An antibody interface with a bacterial restriction endonuclease domain

A helical surface that mixes lysines and glutamates with leucine and isoleucine poses a chemical problem: a binder must cover the hydrocarbon while leaving each charge either paired or in water. The site considered here belongs to a bacterial restriction endonuclease domain-containing protein, and the binder is an antibody Fv. All structures and effects described are computed predictions, judged at the interface rather than measured.

The target sequence is: MEIAASIAPEICVEIISEGNTKKEMEIKKLLYLEAKAIEVWFCEESGTMRFFNQQGELKQSLLVPDFPKQVKR

The starting Fv is: VH: QVQLPESGPRLVKPSETLSLTCSVSGESISTENRAWTWIRQHPGKGLEWIGNINQTGRTYYSPSLKTRLTISIDTSKNQFYLRLNSATAADTAVYYCARGLAIEFRGRLLFFTIDVWGQGTTVTVSS VL: DIVMTQSPLSLPVTPGEPASISCRSSQSLLSSEGLTNLDWYLQKPGQSPQLLIYLASLLDSGVPDRFSGSGSGTYFTLKISRVEAEDVGVYYCMQSVQLPITFGQGTKVEIK

The predicted pose of the binder on its target:
Amino acid sequence: MEIAASIAPEICVEIISEGNTKKEMEIKKLLYLEAKAIEVWFCEESGTMRFFNQQGELKQSLLVPDFPKQVKR
Amino acid sequence: QVQLPESGPRLVKPSETLSLTCSVSGESISTENRAWTWIRQHPGKGLEWIGNINQTGRTYYSPSLKTRLTISIDTSKNQFYLRLNSATAADTAVYYCARGLAIEFRGRLLFFTIDVWGQGTTVTVSS
Amino acid sequence: DIVMTQSPLSLPVTPGEPASISCRSSQSLLSSEGLTNLDWYLQKPGQSPQLLIYLASLLDSGVPDRFSGSGSGTYFTLKISRVEAEDVGVYYCMQSVQLPITFGQGTKVEIK
Repeated sequence: MEIAASIAPEICVEIISEGNTKKEMEIKKLLYLEAKAIEVWFCEESGTMRFFNQQGELKQSLLVPDFPKQVKR
Repeated sequence: QVQLPESGPRLVKPSETLSLTCSVSGESISTENRAWTWIRQHPGKGLEWIGNINQTGRTYYSPSLKTRLTISIDTSKNQFYLRLNSATAADTAVYYCARGLAIEFRGRLLFFTIDVWGQGTTVTVSS
Repeated sequence: DIVMTQSPLSLPVTPGEPASISCRSSQSLLSSEGLTNLDWYLQKPGQSPQLLIYLASLLDSGVPDRFSGSGSGTYFTLKISRVEAEDVGVYYCMQSVQLPITFGQGTKVEIK
């Protein structure tokens, strides 16, 4: 099972591992947004955060603007 | 790059078991969000899904084959297998192993697509 | 089982011209999760099938943009804007919205 954690009903977070393909991550993003997530976050292996909403990729979360672009993993 | 060669006997006698091996290279068979898949194509016909297995051993089988069908996985050898008991001439086909990208939730397959195919191996069921 | 019906079954084409293949399903392919689980595959002569399009309209990596997919519900179309000689083969649609996974019967595209 995925380690998709819900921080709030509006935000779904995926922790990306080495085996994930771009296609499968795109599909997970579509699933979360269809399930009414406002934002989807990917935490890459490097600790780089990517944020998305219905319109596309965001430079920073609109719901949590202070969340860092880089985290420790 | 991921490769999926099929191997096994090319001639099977009626009533015997059809057995094939898919050897996965280029990726661990234990990778999450995969469905390791068997598909066949009868002579001059289209494609038929047989079934699949994931890294935990969870299987989905075609209902038309289910009573004769076993798909299994050996993560230490990076292989998965097809066994089809009580073979008949109707089982003559080209057999493909394939990698599915799959998303499962609570035992349900929410997404499935086949993005890598093996080369295929012809199995003939004949006396 | 969801029956997938392709039309035409044979499609002779002239290079440089557009081509269109349809696929009709006996039930809606819109999943409860809101995805349209419809794929297109091409099997070139003597080769294994290869993925072209997934989720009805998304091109797989490396697929030329002369290919496009569209449709929803029970009716789907694959289009080639300008056919090339390398596009010959048998095209299959596939649904994965419910088990058993099923394919269309195939459309053979060949140069006239």

HC and LC mark the antibody's heavy and light chains, each numbered sequentially. Initially, HC I103, HC F111, LC Y54 and LC L55 surround target I27, while HC I103, LC E33 and LC L35 cover target L31. HC N33 and HC R34 make polar contacts with target E24, and LC D60 pairs with target K23. Each mutant is compared with the baseline, the best design so far.

The first mutant combines HC Q55H, LC T36I and LC S57K, and the predicted effect is neutral. None of these positions holds a steady contact with the target before or after mutation, which may explain the tolerance. The starting design remains the baseline.

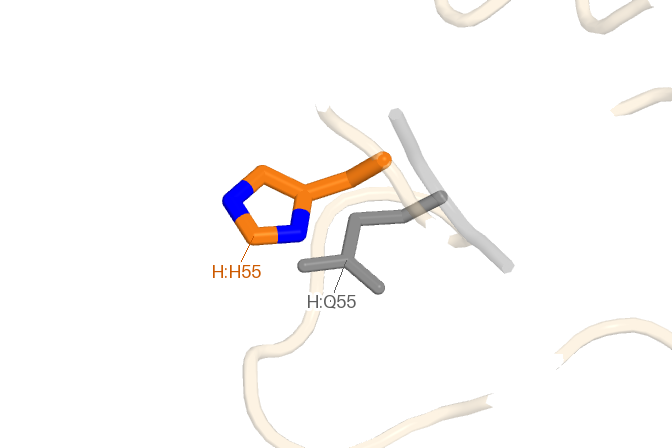
HC Q55H, with the old side chain gray and the new one orange; target residues, blue in close-ups, are too distant to appear here. Dashes in these pictures mark polar contacts in a single prediction; the text follows the consensus of the predictions, so the two can differ.

With HC L101Y and HC D115G, the antibody is less likely to bind, by the model. Both original CDR-H3 residues rest against target K23, and the mutant has no reliable placement. A bulkier ring, the loss of an acid beside the lysine, or both could be responsible. Neither mutation is kept.

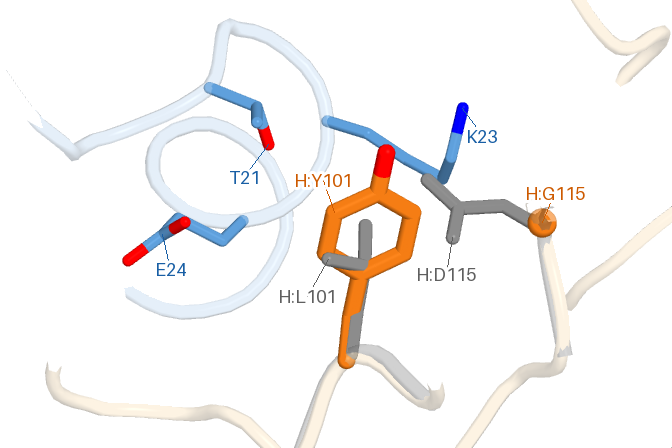
HC L101Y and HC D115G, overlaid on the baseline pose, with target T21, K23 and E24.

HC I103D, HC F111W and LC E33H together leave the prediction about level. The aspartate gives up the isoleucine's packing against target I27, K28 and L31, whereas the tryptophan extends from target I27 to E24 and L31, perhaps compensating. The histidine still meets target L31, and HC N33 moves its hydrogen bond from target E24 to K28. The baseline stands.

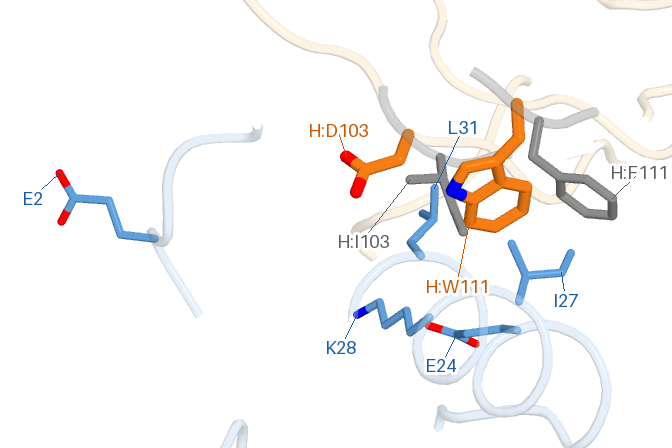
HC F111W and HC I103D beside target E24, I27, K28 and L31.

The predicted effect of HC T31I, HC I103Q and LC Y54E is negative, and they are dropped. HC T31 only grazes target G19, but HC I103 and LC Y54 both lie against target I27. Polar replacements plausibly cover that hydrocarbon poorly, although the modelled complex is too uncertain to show this.

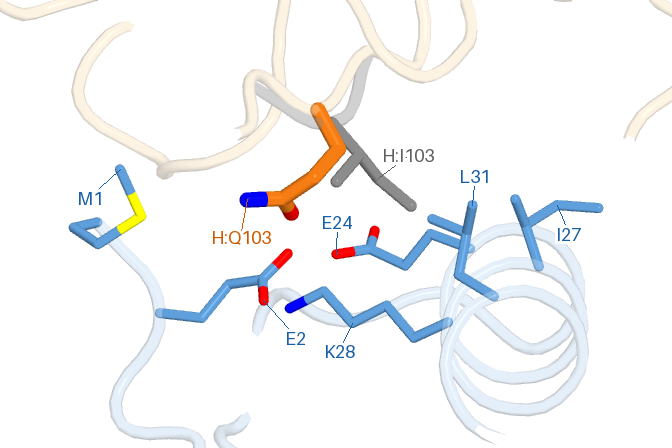
HC I103Q, overlaid on the baseline pose, near target I27, K28 and L31.

LC E33F, LC L35I and LC Y54W also make binding less likely in the model. The first two positions originally contact target L31, and the third target K23 and I27. No dependable arrangement emerges for the mutant, suggesting that added hydrophobicity cannot substitute for fit. The baseline is unchanged.

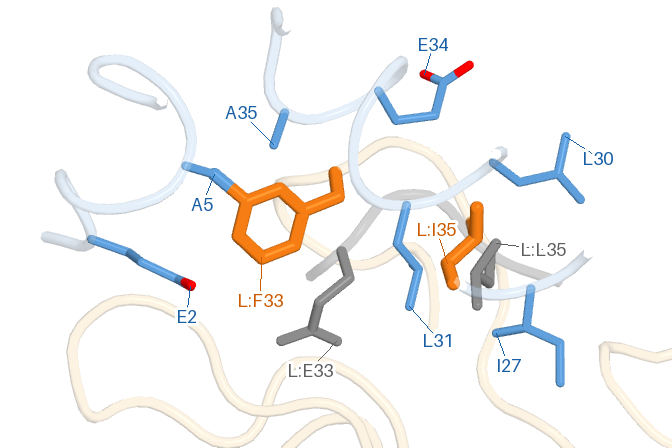
LC E33F and LC L35I with target I27, L30, L31 and E34.

For HC N33T, LC G34P and LC D60Q, the predicted effect is negative. The mutations replace a hydrogen-bond partner of target E24, stiffen a glycine at the edge of target E34, and remove the charge paired with target K23. Any of these might explain why the mutant cannot be placed with confidence, and none is retained.

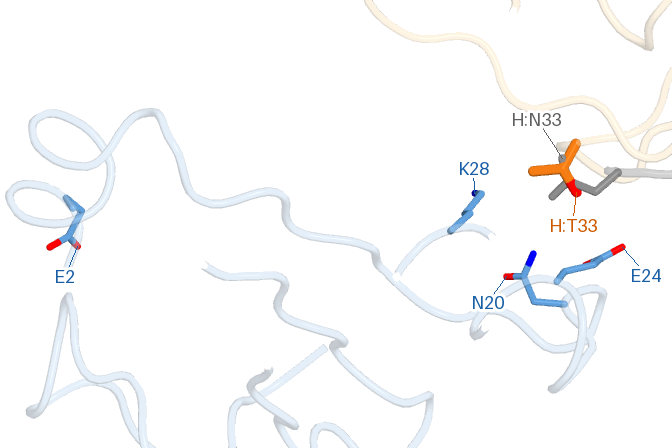
HC N33T near target N20, E24 and K28.

Combining HC I103E, HC E104I and HC F111V makes little predicted difference, so the baseline stays. The glutamate still lies along target I27 and K28, though it no longer reaches L31, and the valine keeps contact with target I27. HC position 104 remains unengaged. HC N33 loses its hydrogen bond to target E24, which suggests that this bond is dispensable in this setting.

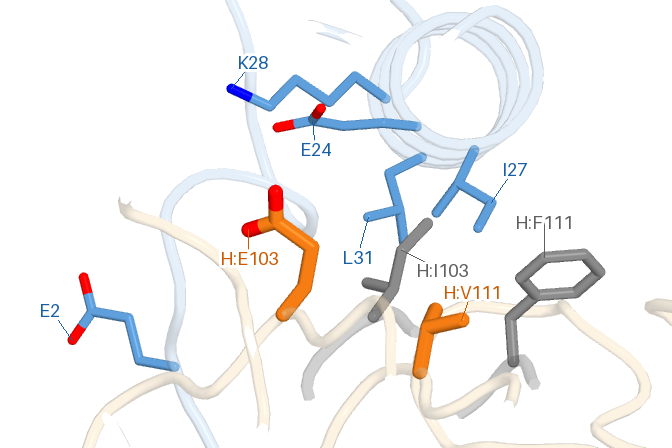
HC I103E and HC F111V beside target E24, I27, K28 and L31.

A mutant bearing HC I103V and LC L55W is less likely to bind, by the model, and is set aside. Both original residues touch target I27, and their new contacts are uncertain. Since HC position 103 accepts more drastic changes in other combinations, crowding by the tryptophan is a reasonable, though unproven, explanation.

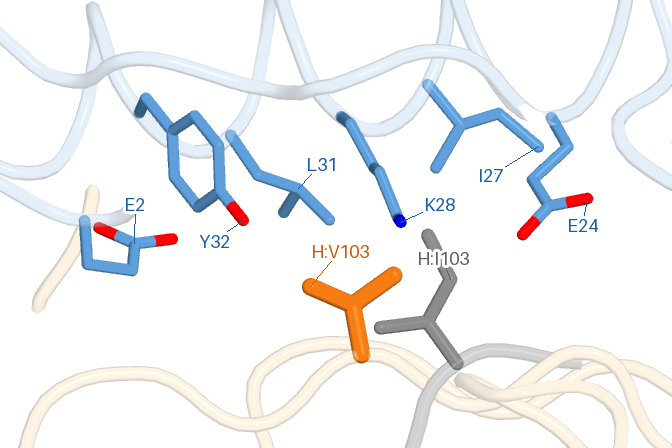
HC I103V with target I27, K28, L31 and Y32.

Pairing HC Q55H with LC L55I has a positive predicted effect. The isoleucine preserves the leucine's contact with target I27, and LC L35 gains packing against target L30, while the histidine makes no steady contact. Branching closer to the backbone may settle the light chain against the helix, but neither mutation is tested alone. Both enter the baseline.

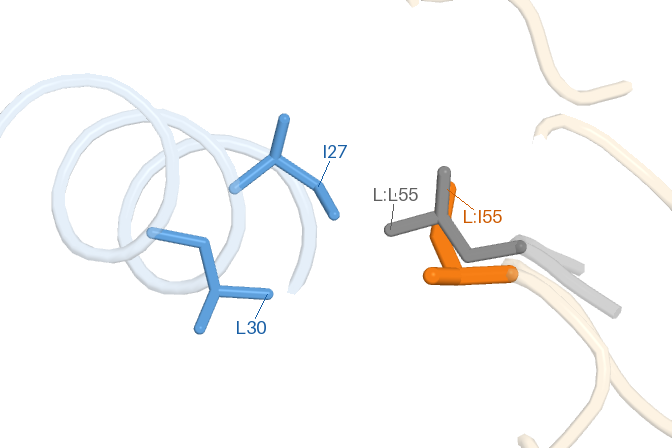
LC L55I beside target I27 and L30.

HC I29V, HC T113G and LC T36I make the antibody far more likely to bind, by the model, and all are carried forward. None contacts the target steadily, before or after. Elsewhere, HC N33 and HC L101 gain packing against target E24, and HC F105 against target L31. Meanwhile HC L101 leaves target T21, HC I103 leaves target L31, and HC F111 leaves target I27. Glycine may let CDR-H3 adopt a better-fitting shape, but the contacts do not explain the size of the gain.

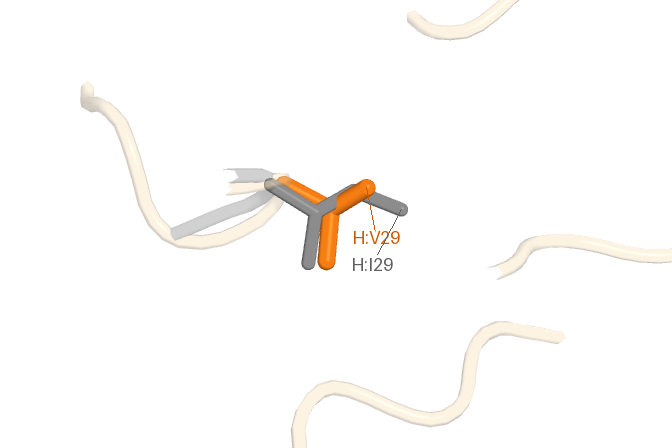
HC I29V, with no target residue near enough to draw.

The predicted effect of HC R106N, HC G113A and LC S31N is strongly negative, and the baseline is kept. HC R106 only brushes target A35 and the others lack steady contacts, yet the mutant has no trustworthy pose. A preference for glycine at HC position 113 would fit both this result and the preceding one, although the accompanying mutations could also matter.

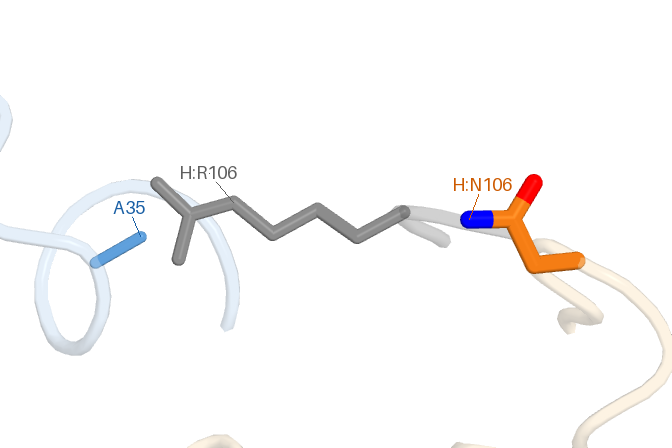
HC R106N, overlaid on the baseline pose, with target A35.

Modelled binding becomes far less likely with HC F105Y, HC D115S and LC L35N, which are discarded. In the baseline, HC F105 covers target L31, Y32 and A35, LC L35 covers target L30 and L31, and HC D115 forms a salt bridge with target K23. The mutant's geometry is unresolved, but it probably suffers from bringing polar groups to a nonpolar patch, from losing a charge pair, or from both.

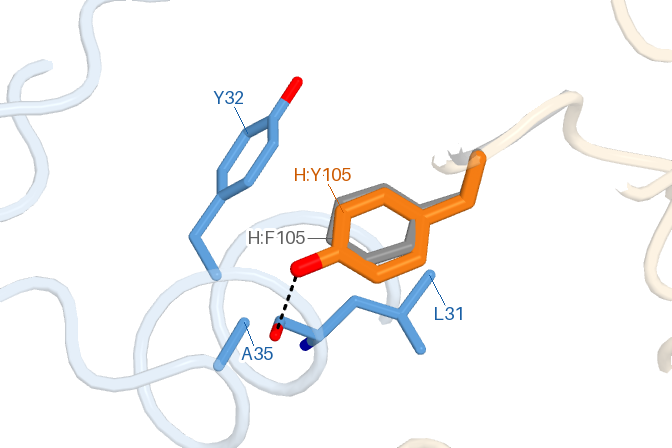
HC F105Y with target L31, Y32 and A35.

Together, HC F112M, LC G34R and LC D60E have a negative predicted effect. The methionine keeps the phenylalanine's contact with target I27, which LC I55 now also touches, and the glutamate preserves the salt bridge to target K23. The arginine even adds a salt bridge to target E34, which the glycine scarcely reaches. These contacts do not explain the decline, though losing an aromatic ring or a flexible backbone might. The baseline holds.

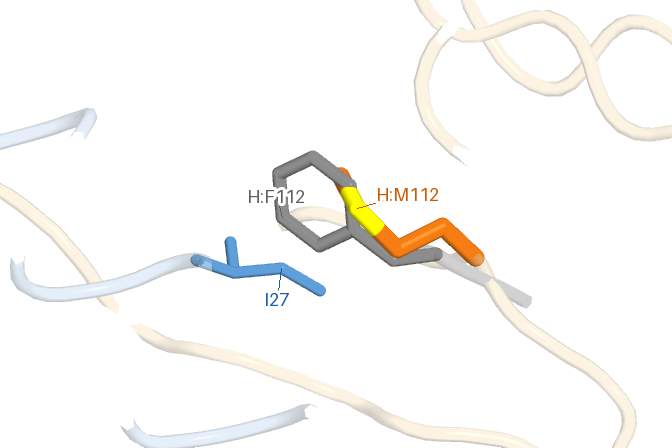
HC F112M beside target I27.

HC N33W with HC L101N gives a strongly negative prediction and is not adopted. The original asparagine hydrogen-bonds to target E24, and the leucine lies against target K23 and E24. The model finds no convincing placement for the mutant. Tryptophan may be too large here, and asparagine may cover the hydrocarbon stems of these charged residues poorly.

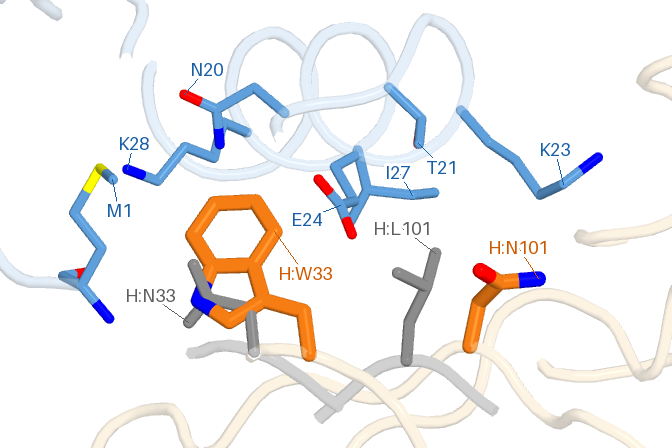
HC N33W and HC L101N near target T21, K23, E24 and I27.

With HC N54T, HC E104F and HC I114M, binding is more likely by the model, and this mutant becomes the baseline. None of the original residues holds a steady contact, and of the replacements only the methionine skims the target, at K23. The backbone of HC G113 gains a hydrogen bond to that lysine, while HC D115 loses its packing and salt bridge there and HC I103 leaves target I27. The benefit may therefore come from a rearranged CDR-H3, with no single mutation clearly responsible.

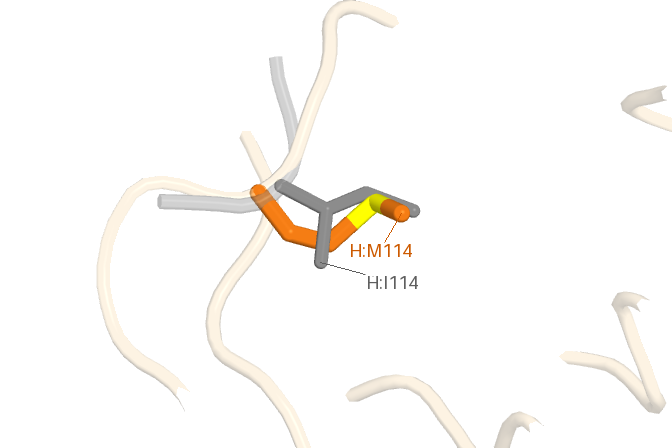
HC I114M, with no target residue close enough to be shown.

This design is the best overall and is predicted to be far more likely to bind than the starting antibody. It carries I29V, N54T, Q55H, E104F, T113G and I114M on HC, and T36I and L55I on LC.

Its sequence is: VH: QVQLPESGPRLVKPSETLSLTCSVSGESVSTENRAWTWIRQHPGKGLEWIGNITHTGRTYYSPSLKTRLTISIDTSKNQFYLRLNSATAADTAVYYCARGLAIFFRGRLLFFGMDVWGQGTTVTVSS VL: DIVMTQSPLSLPVTPGEPASISCRSSQSLLSSEGLINLDWYLQKPGQSPQLLIYIASLLDSGVPDRFSGSGSGTYFTLKISRVEAEDVGVYYCMQSVQLPITFGQGTKVEIK

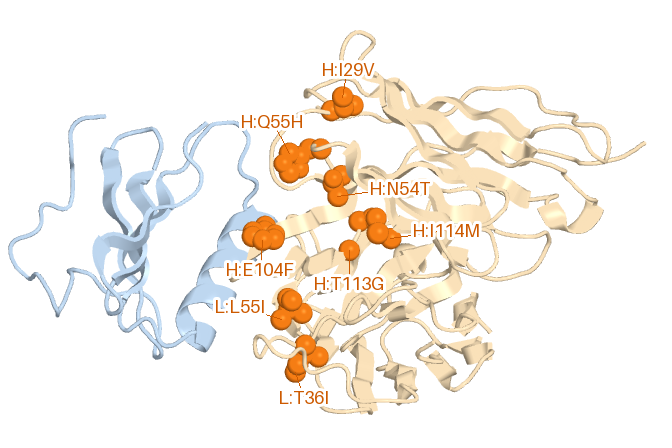
The final complex, with the target pale blue, the antibody pale orange and side chains that differ from the start as orange spheres.

The predictions favor a binder that covers the nonpolar face of the target helix with well-fitted aliphatic and aromatic side chains. Target I27 is met by HC F112, LC Y54 and LC I55. Target L31 is surrounded by HC I103, HC F105, HC L110, LC E33 and LC L35, with HC F105 extending to target Y32 and A35. Polar partners serve the other end of the site: HC N33 and HC R34 engage target E24, against which HC L101 rests, HC R34 also hydrogen-bonds to the backbone of target G19, and the backbone of HC G113 meets target K23.

Because every mutant combines several mutations, individual preferences remain inferences. The predictions disfavor combinations that put tryptophan at HC 33, LC 54 or LC 55, or more polar side chains at HC 101, HC 105 or LC 35, whereas HC 103 and HC 111 tolerate some variation in the starting design. They favor conservative changes at the contacts, together with changes just outside them, including glycine at HC 113, that may help the loops settle against the helix.